The target is the VHS domain of the class E vacuolar protein-sorting machinery protein HSE1 from Candida glabrata.

Target sequence: ATDGKLRSDNWQYIIGVCDLVKEDPEDASQIVMEMIEKRLGQNDANVMLRSLALVVALAENCGSRLKQQVSSKHFTGILAQLLESGDVHMTVKKEIAKVVKQLSDSFKSDPSLKTMGDLNTRIRRKWPGLL

Starting antibody Fv, with heavy (HC) and light (LC) chains each numbered sequentially: VH: QVQLQQSGPRLVRPSQTLSLTCAISGDSITSSRIAWSWIRQSPSRGLEWLGRTLYRLKWANEYAVSVKSRITVNPDTSRNQFTLQLNSVTPEDTALYYCARELYDPNTIYFDYWGQGTLVTVSS VL: QSALTQPASVSGSPGQSITISCTGTSSDGVDIDSVTWYQQHPDKAPKVLLYYVSKRASGVSSRFSGSKSGNTASLTISGLQAEDQADYHCSSDLSDDEEVFGGGTKLTVL

Modelled complex:
Amino acid sequence: ATDGKLRSDNWQYIIGVCDLVKEDPEDASQIVMEMIEKRLGQNDANVMLRSLALVVALAENCGSRLKQQVSSKHFTGILAQLLESGDVHMTVKKEIAKVVKQLSDSFKSDPSLKTMGDLNTRIRRKWPGLL
Amino acid sequence: QVQLQQSGPRLVRPSQTLSLTCAISGDSITSSRIAWSWIRQSPSRGLEWLGRTLYRLKWANEYAVSVKSRITVNPDTSRNQFTLQLNSVTPEDTALYYCARELYDPNTIYFDYWGQGTLVTVSS
Amino acid sequence: QSALTQPASVSGSPGQSITISCTGTSSDGVDIDSVTWYQQHPDKAPKVLLYYVSKRASGVSSRFSGSKSGNTASLTISGLQAEDQADYHCSSDLSDDEEVFGGGTKLTVL
């Protein structure tokens, strides 16, 4: 992923990842998410911001199994740990809050994806300054 | 084939600490999308979830409100096991204690493997 | 009382269908879509039957099915067999961080 969300060359990369996820939804979705989770754990603000942009792009384009992995207690739990961390840059925390709101709104109609909405509600309560 | 093997004393005196250990084979305590829980069962209260430990980017613990002030669940990655410590026990803590693997897949949590159970009696 | 309410007991004859209810409300923090069902035979640990209301765990007979309506999830056992005699527990997420079990239902096969 790159700055400015999605350029045309990055879009081809996103399409390629989504094709892999469509071919093997369970395993490929988990592998992709594990890569993103590892990058979020590196505590490098630029890497983390690009990883958040990638999550949004994949969640919006790569099918329901990936959406389920994104809107899971595991992944939302990782986002919550980053919000609670004293070591994570405030710019990253604000982007997490923005991404959670965006995905919560996008996932609203599907009850199996409610966990992202639960995190959004928790953020509004615990960290209102990030919104 | 995941197996959970419990150990620990079966008799504890009031005001002491109840301490149990759950050894894991066939899985890793740091496995992603897995949490490790303690659950107890008594005739008066049925099944009662006590708390969990899990590894995401770092270790996290989550505890039932009813025991939150007295409970600690600790992972031991070098031995691939986790422990329950419940402080200041009373006879109301007498129960059959289980450890369990908690699977997060993907939007529902359930306990797919359980230890054999340890009946702990709290008595003078 | 638990945030999830189950009948204390139900009974049925072999071959019949029976239903066990599990009721909770969102005002108590219960997420009815997260309801999971466990079967427990005497002196054994619980065994998961259904999760997410209606999804069967691996190896569980299709005689076990689940549904929900409003604030109530239901476990239905069709073609009742003697081996189905057991305790049945429902569970659910309670708010973000807790799990809760119902009080349990003893099924007697007549």
């Amino acid at each position: 992923a790159t700055d400015g969300k999605l350029r045309s060359d990055n879009w081809q990369y996103i399409i390629g990842v989504c094709d892999l996820v469509k071919e093997d939804p369970e395993d490929a979705s988990q592998i992709v998410m594990e890569m993103i989770e590892k990058r979020l754990g590196q505590n490098d603000a630029n890497v983390m911001l690009r990883s958040l942009a990638l999550v949004v792009a994949l969640a919006e384009n790569c099918g329901s199994r990936l959406k389920q992995q994104v809107s899971s207690k595991h992944f939302t739990g990782i986002l919550a740990q980053l919000l609670e961390s004293g070591d994570v840059h405030m710019t990253v925390k604000k982007e997490i809050a923005k991404v959670v709101k965006q995905l919560s709104d996008s996932f609203k109609s599907d009850p199996s994806l409610k966990t992202m909405g639960d995190l959004n509600t928790r953020i509004r309560r615990k960290w209102p300054g990030l919104l | 084939q995941v197996q959970l093997q419990q150990s620990g004393p079966r008799l504890v005196r009031p005001s002491q600490t109840l301490s149990l250990t759950c050894a894991i084979s066939g899985d890793s305590i740091t496995s992603s999308r897995i949490a490790w829980s303690w659950i107890r069962q008594s005739p008066s209260r049925g099944l009662e979830w006590l708390g969990r430990t899990l590894y995401r980017l770092k270790w996290a613990n989550e505890y039932a409100v009813s025991v939150k002030s007295r409970i600690t669940v600790n992972p031991d990655t070098s031995r691939n096991q986790f422990t329950l410590q419940l402080n200041s026990v009373t006879p109301e803590d007498t129960a059959l204690y289980y450890c369990a693997r908690e699977l997060y897949d993907p939007n529902t949590i359930y306990f797919d493997y359980w230890g054999q159970g340890t009946l702990v009696t709290v008595s003078s | 009382q638990s945030a999830l309410t189950q009948p204390a007991s139900v009974s049925g004859s072999p071959g019949q269908s029976i239903t066990i209810s599990c009721t909770g409300t969102s005002s108590d923090g219960v997420d009815i879509d997260s309801v999971t069902w466990y079967q427990q035979h005497p002196d054994k640990a619980p065994k998961v039957l259904l999760y997410y209301v209606s999804k069967r765990a691996s190896g569980v007979s299709s005689r076990f099915s689940g549904s929900k309506s409003g604030n109530t999830a239901s476990l239905t056992i069709s073609g009742l067999q003697a081996e189905d005699q057991a305790d049945y527990h429902c569970s659910s997420d309670l708010s973000d961080d807790e799990e809760v079990f119902g009080g349990g239902t003893k099924l007697t096969v007549l």

All structures and outcomes here are computed predictions, and real binding may differ.

Design 1, HC Y104E in CDR-H3, is predicted to bind slightly better than the starting antibody and becomes the baseline. The tyrosine rests against target K73, whereas the glutamate only grazes target H74. An acid may suit the neighborhood of a lysine, but no salt bridge appears, and the contacts do not clearly explain the gain.

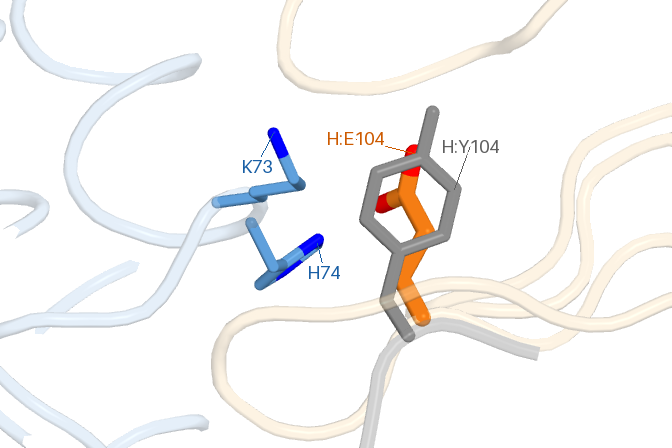
HC Y104E beside target K73 and H74, with the old side chain in gray, the new one in orange and target residues in blue. Each close-up shows one of several predicted models, with close polar atoms joined by dashes; the text counts only contacts that most of the models share.

Design 2, HC N107H in CDR-H3, leaves predicted affinity about the same, so the baseline stands. The asparagine hydrogen-bonds to target T115 and the S112 backbone. Histidine gives up those bonds and lies against target Q68 and S112, so its packing may offset the lost polar contacts.

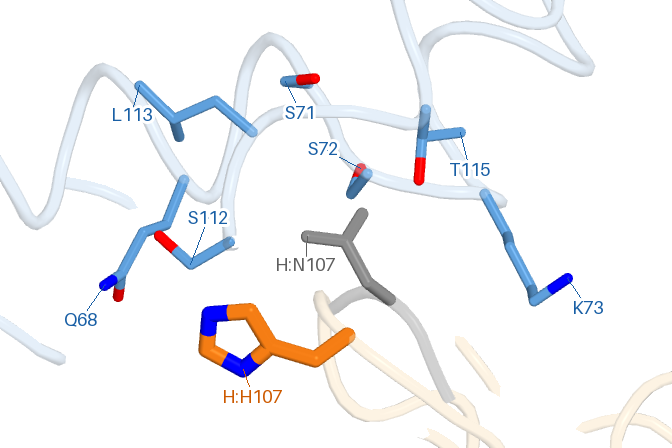
HC N107H among target residues including Q68, S112 and T115.

Design 3, HC E104S + LC D93W, underperforms in silico and is dropped. The serine makes only faint contact with target K73 and H74. In CDR-L3, tryptophan replaces a salt bridge to target K73 with packing against that lysine. HC N107 also loses its hydrogen bonds to target S112 and T115, bonding to target R65 instead. Neither change can be blamed alone.

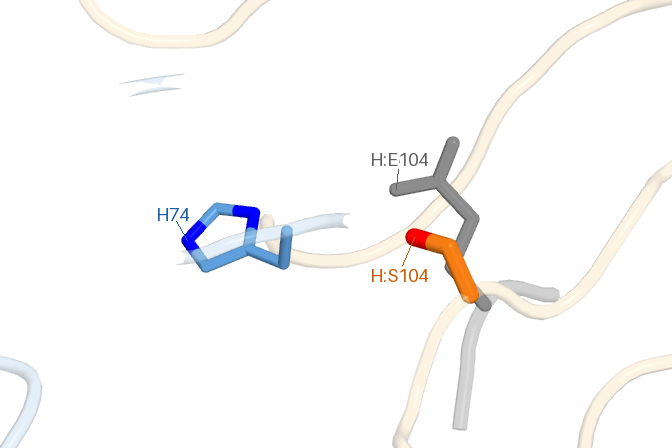
HC E104S near target H74.

With HC E102D + HC E104Y, both in CDR-H3, design 4 is expected to bind about as well as the baseline and is not kept. Neither acid at HC 102 has a lasting target contact, and the restored tyrosine again leans on target K73. A flat result is plausible given the small effect in design 1, although the two changes could mask each other.

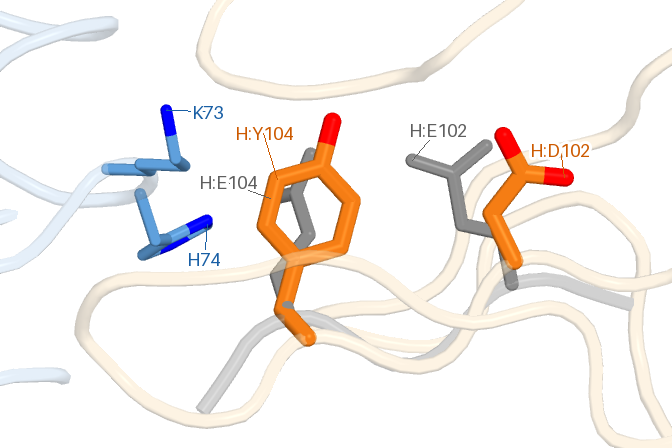
HC E102D + HC E104Y with target K73 and H74.

Design 5, HC I109E in CDR-H3, is neutral in the calculation, and isoleucine stays. Both side chains lie against target K73. HC E102 gains a salt bridge to that lysine, but HC R56 and HC P106 lose hydrogen bonds to its backbone. The gain and losses may roughly cancel.

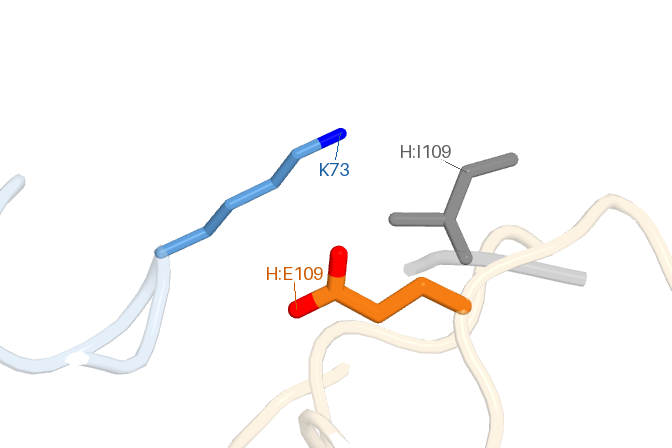
HC I109E next to target K73.

Design 6, HC P106S + LC D93W, is expected to enhance affinity, and both changes enter the baseline. The CDR-H3 proline touches target Q68 and S72 and shares a backbone hydrogen bond with target K73, while serine has no stable contact. The tryptophan again trades the salt bridge to target K73 for packing. HC E104 now reaches target S72, so a more flexible loop may be settling differently. Since LC D93W also appears in design 3, its value cannot be judged apart from the accompanying change.

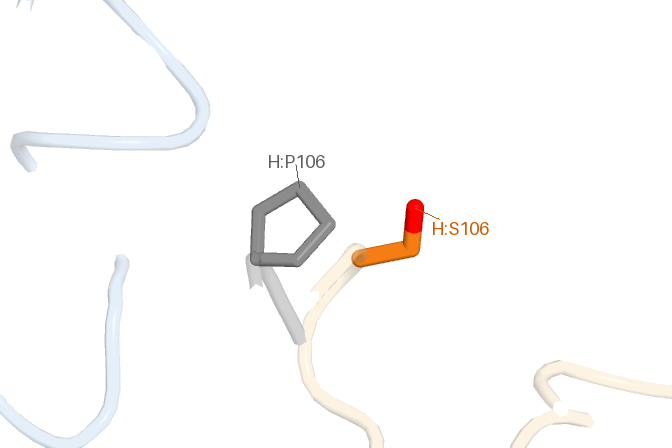
HC P106S, with the old binder overlaid on the new pose and no target residue near enough to draw.

Design 7, HC E104Y alone, is predicted to bind worse, so glutamate remains. In this baseline the glutamate fits against target S72 and K73 and hydrogen-bonds to the backbone of target K73 and H74. Tyrosine retains only packing with the lysine. A carboxylate is a good acceptor for backbone NH groups, a role the aromatic side chain probably cannot fill here.

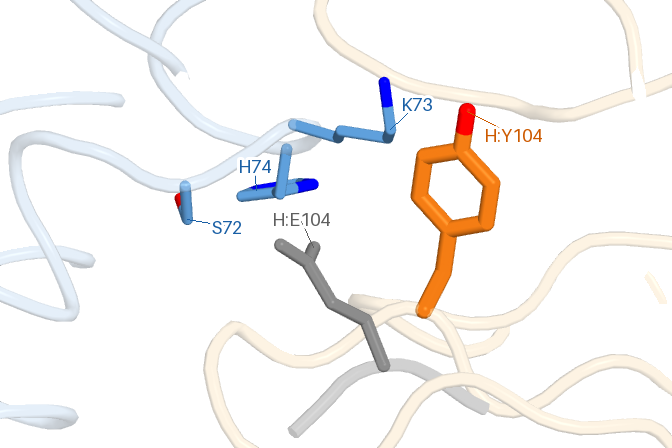
HC E104Y with target S72, K73 and H74.

The calculation disfavors design 8, HC I34V + HC L103Y, and it is set aside. Neither residue at HC 34, in CDR-H1, holds a target contact. In CDR-H3, the leucine has none either, and tyrosine merely brushes target E26 and R65. Neighboring HC E104 loses its packing with target S72 and K73 and its bond to the K73 backbone, suggesting that one or both changes disturb the loop indirectly.

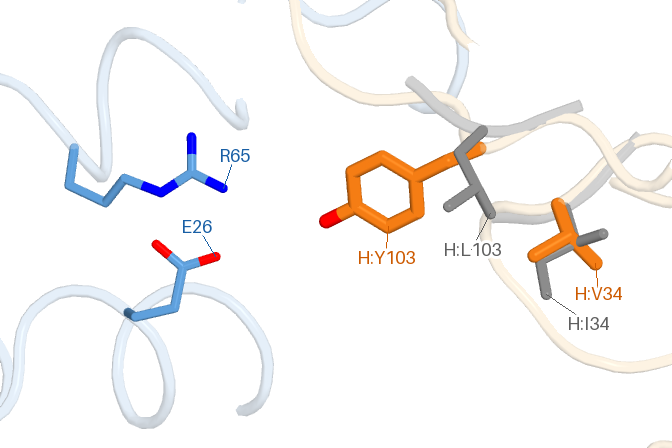
HC I34V + HC L103Y with target E26 and R65.

Design 9, HC K58G + LC W93F, is expected to reduce affinity and is not carried forward. The CDR-H2 lysine sits against target Q81 and bonds to it through its own backbone, while glycine hardly reaches it. Phenylalanine still meets target K73, but HC R56 loses its bond to that residue's backbone and HC I109 loses its packing there. A looser CDR-H2, a smaller ring or both could be responsible.

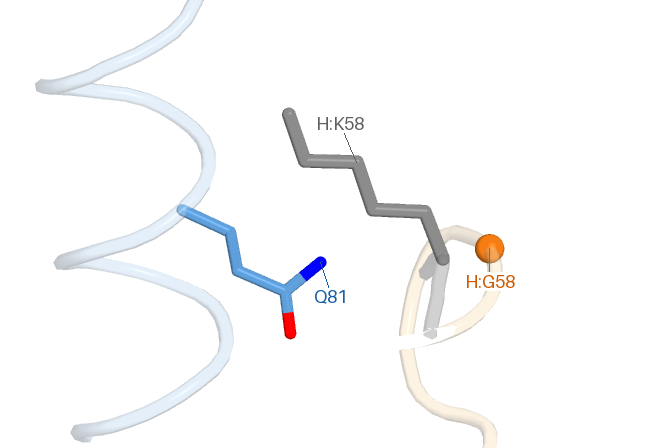
HC K58G beside target Q81.

Design 10, HC I109E + LC W93D, slightly underperforms in silico, leaving the baseline in place. Glutamate, like isoleucine, rests on target K73. The aspartate exchanges packing for salt bridges to target K73 and K114, but sits near the acidic target D118. HC R52 also comes close to the like-charged target K73, and the HC E104 side chain loses its bond to that residue's backbone. These costs may outweigh the new charge pairs.

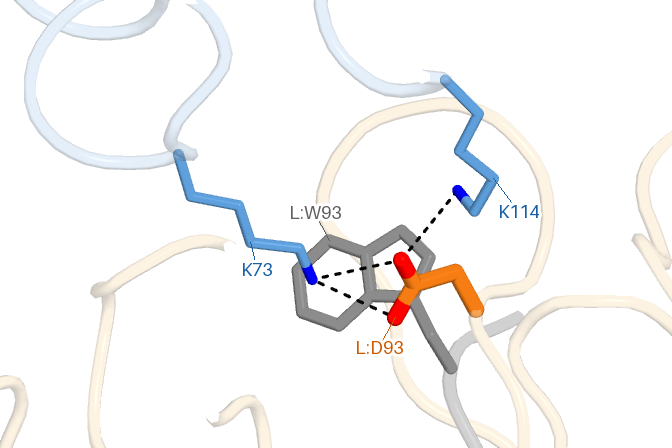
LC W93D with target K73 and K114.

Design 11, LC D31W + LC W93Q, is slightly favored by the calculation and becomes the baseline. In CDR-L1, tryptophan keeps the aspartate's packing with target K114 without its salt bridge. The glutamine hydrogen-bonds to target K73 where the previous ring lay against it, and HC N107 gains contact with target S71. A broad ring may suit the hydrocarbon stem of target K114, though this comparison does not separate the changes.

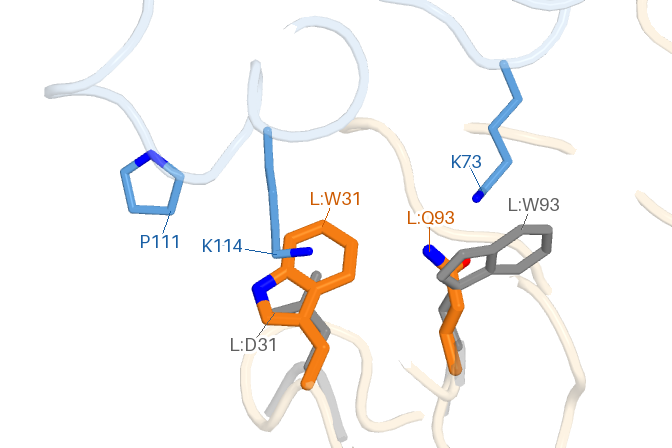
LC D31W + LC W93Q with target K73, P111 and K114.

Predicted binding is essentially unchanged in design 12, HC S106Q + HC N107Q, which is not adopted. At HC 106, glutamine reaches target Q68, which serine only skims. At HC 107, glutamine preserves the hydrogen bonds to target S71, S112, K114 and T115 and adds one to target Q68. However, LC Y52 loses its hold on target S112 and HC D105 approaches the acidic target E26, perhaps erasing any benefit.

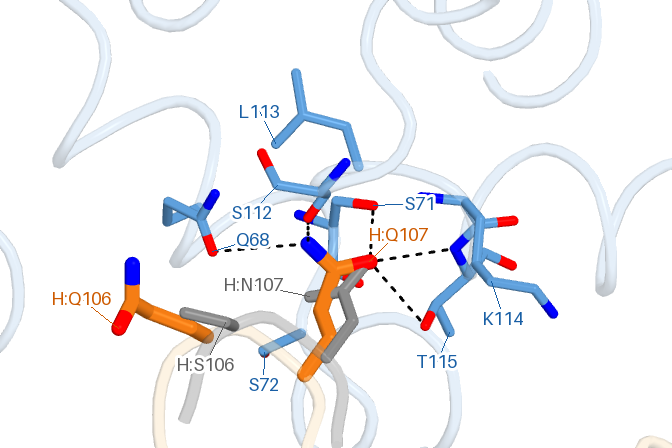
HC S106Q + HC N107Q among target residues including Q68, S71, S112 and T115.

Design 13, HC S106P + LC Q93D, outperforms the baseline in silico and replaces it. Both changes restore starting residues. Proline turns the serine's glancing contacts with target Q68 and S112 into packing, and aspartate replaces a hydrogen bond to target K73 with a salt bridge. Removing this same pair is favored in design 6, so its value seems to depend on context, which now includes LC W31.

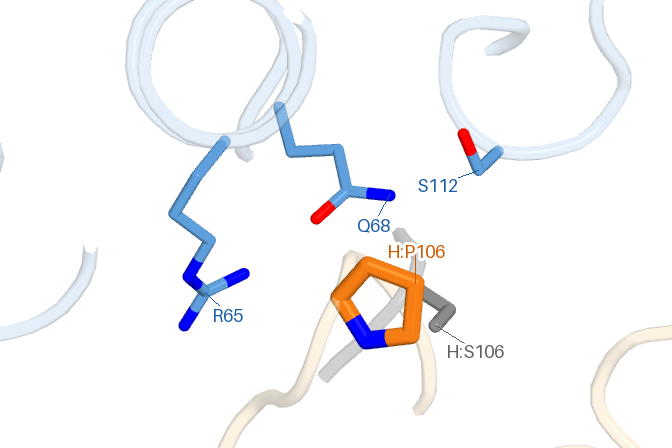
HC S106P with target R65, Q68 and S112.

Design 14, HC E104Y on this baseline, is predicted to bind far worse and is discarded. Tyrosine keeps contact with target K73 but loses the glutamate's packing with target S72 and its bonds to the backbone of target K73 and H74. HC P106 and LC Y52 also come away from target S112. The glutamate appears to matter most when it reaches that backbone, as here and in design 7, and little when it does not, as in designs 1 and 4.

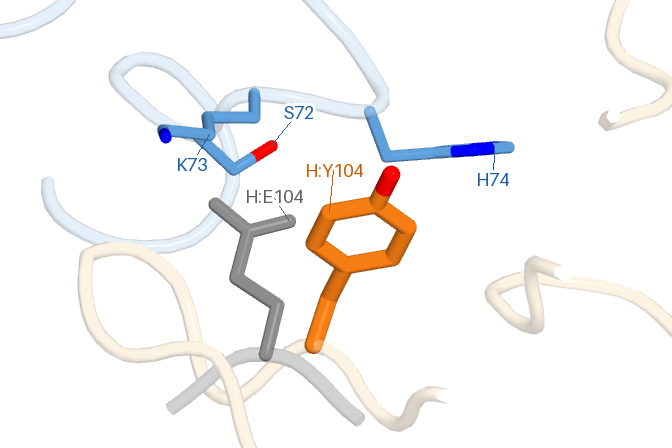
HC E104Y alongside target S72, K73 and H74.

The best overall is design 13, which is predicted to bind far better than the starting antibody, with a confidently modelled interface. Its net changes are HC Y104E + LC D31W. It differs from design 1 only by LC D31W, so the successive gains between them point indirectly to that tryptophan.

Final sequence: VH: QVQLQQSGPRLVRPSQTLSLTCAISGDSITSSRIAWSWIRQSPSRGLEWLGRTLYRLKWANEYAVSVKSRITVNPDTSRNQFTLQLNSVTPEDTALYYCARELEDPNTIYFDYWGQGTLVTVSS VL: QSALTQPASVSGSPGQSITISCTGTSSDGVWIDSVTWYQQHPDKAPKVLLYYVSKRASGVSSRFSGSKSGNTASLTISGLQAEDQADYHCSSDLSDDEEVFGGGTKLTVL

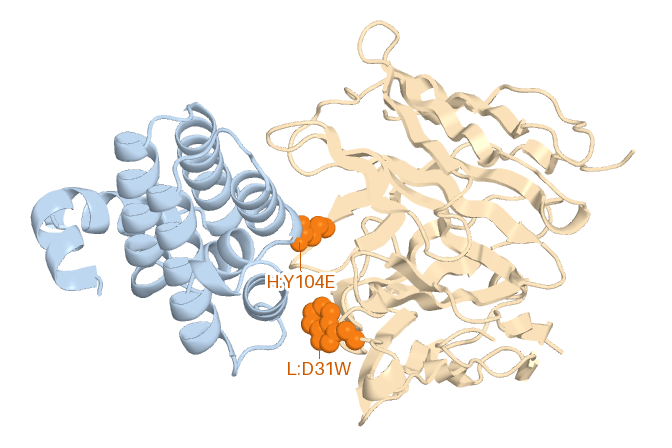
The whole final complex, with the target in pale blue, the binder in pale orange and side chains that differ from the start as orange spheres.

The predictions favor a binder built around target K73. It has a glutamate at HC 104 to accept hydrogen bonds from the backbone of target K73 and H74, isoleucine at HC 109 against the lysine, and aspartate at LC 93 to pair with its charge. That aspartate is favored together with proline at HC 106, against target Q68 and S112, and a large aromatic at LC 31, over target P111 and K114. HC 107 tolerates several polar residues, with asparagine bonding to target S112 and T115.

The rest of the modelled interface relies on residues that are mostly unvaried here. HC R33 offers a positive charge to target E34 and E37, and HC D105 a negative one to target R65. HC R56, L57 and K58 supply packing and backbone hydrogen bonds along the target helix bearing I78, Q81 and L82.

The calculation argues against tyrosine at HC 104 and against changes that pull the glutamate off the target backbone. HC E104S, HC L103Y and HC K58G also call for caution, although each is disfavored only as part of a pair. Extra salt bridges or hydrogen bonds bring no predicted gain in designs where they displace existing contacts and bring like charges together.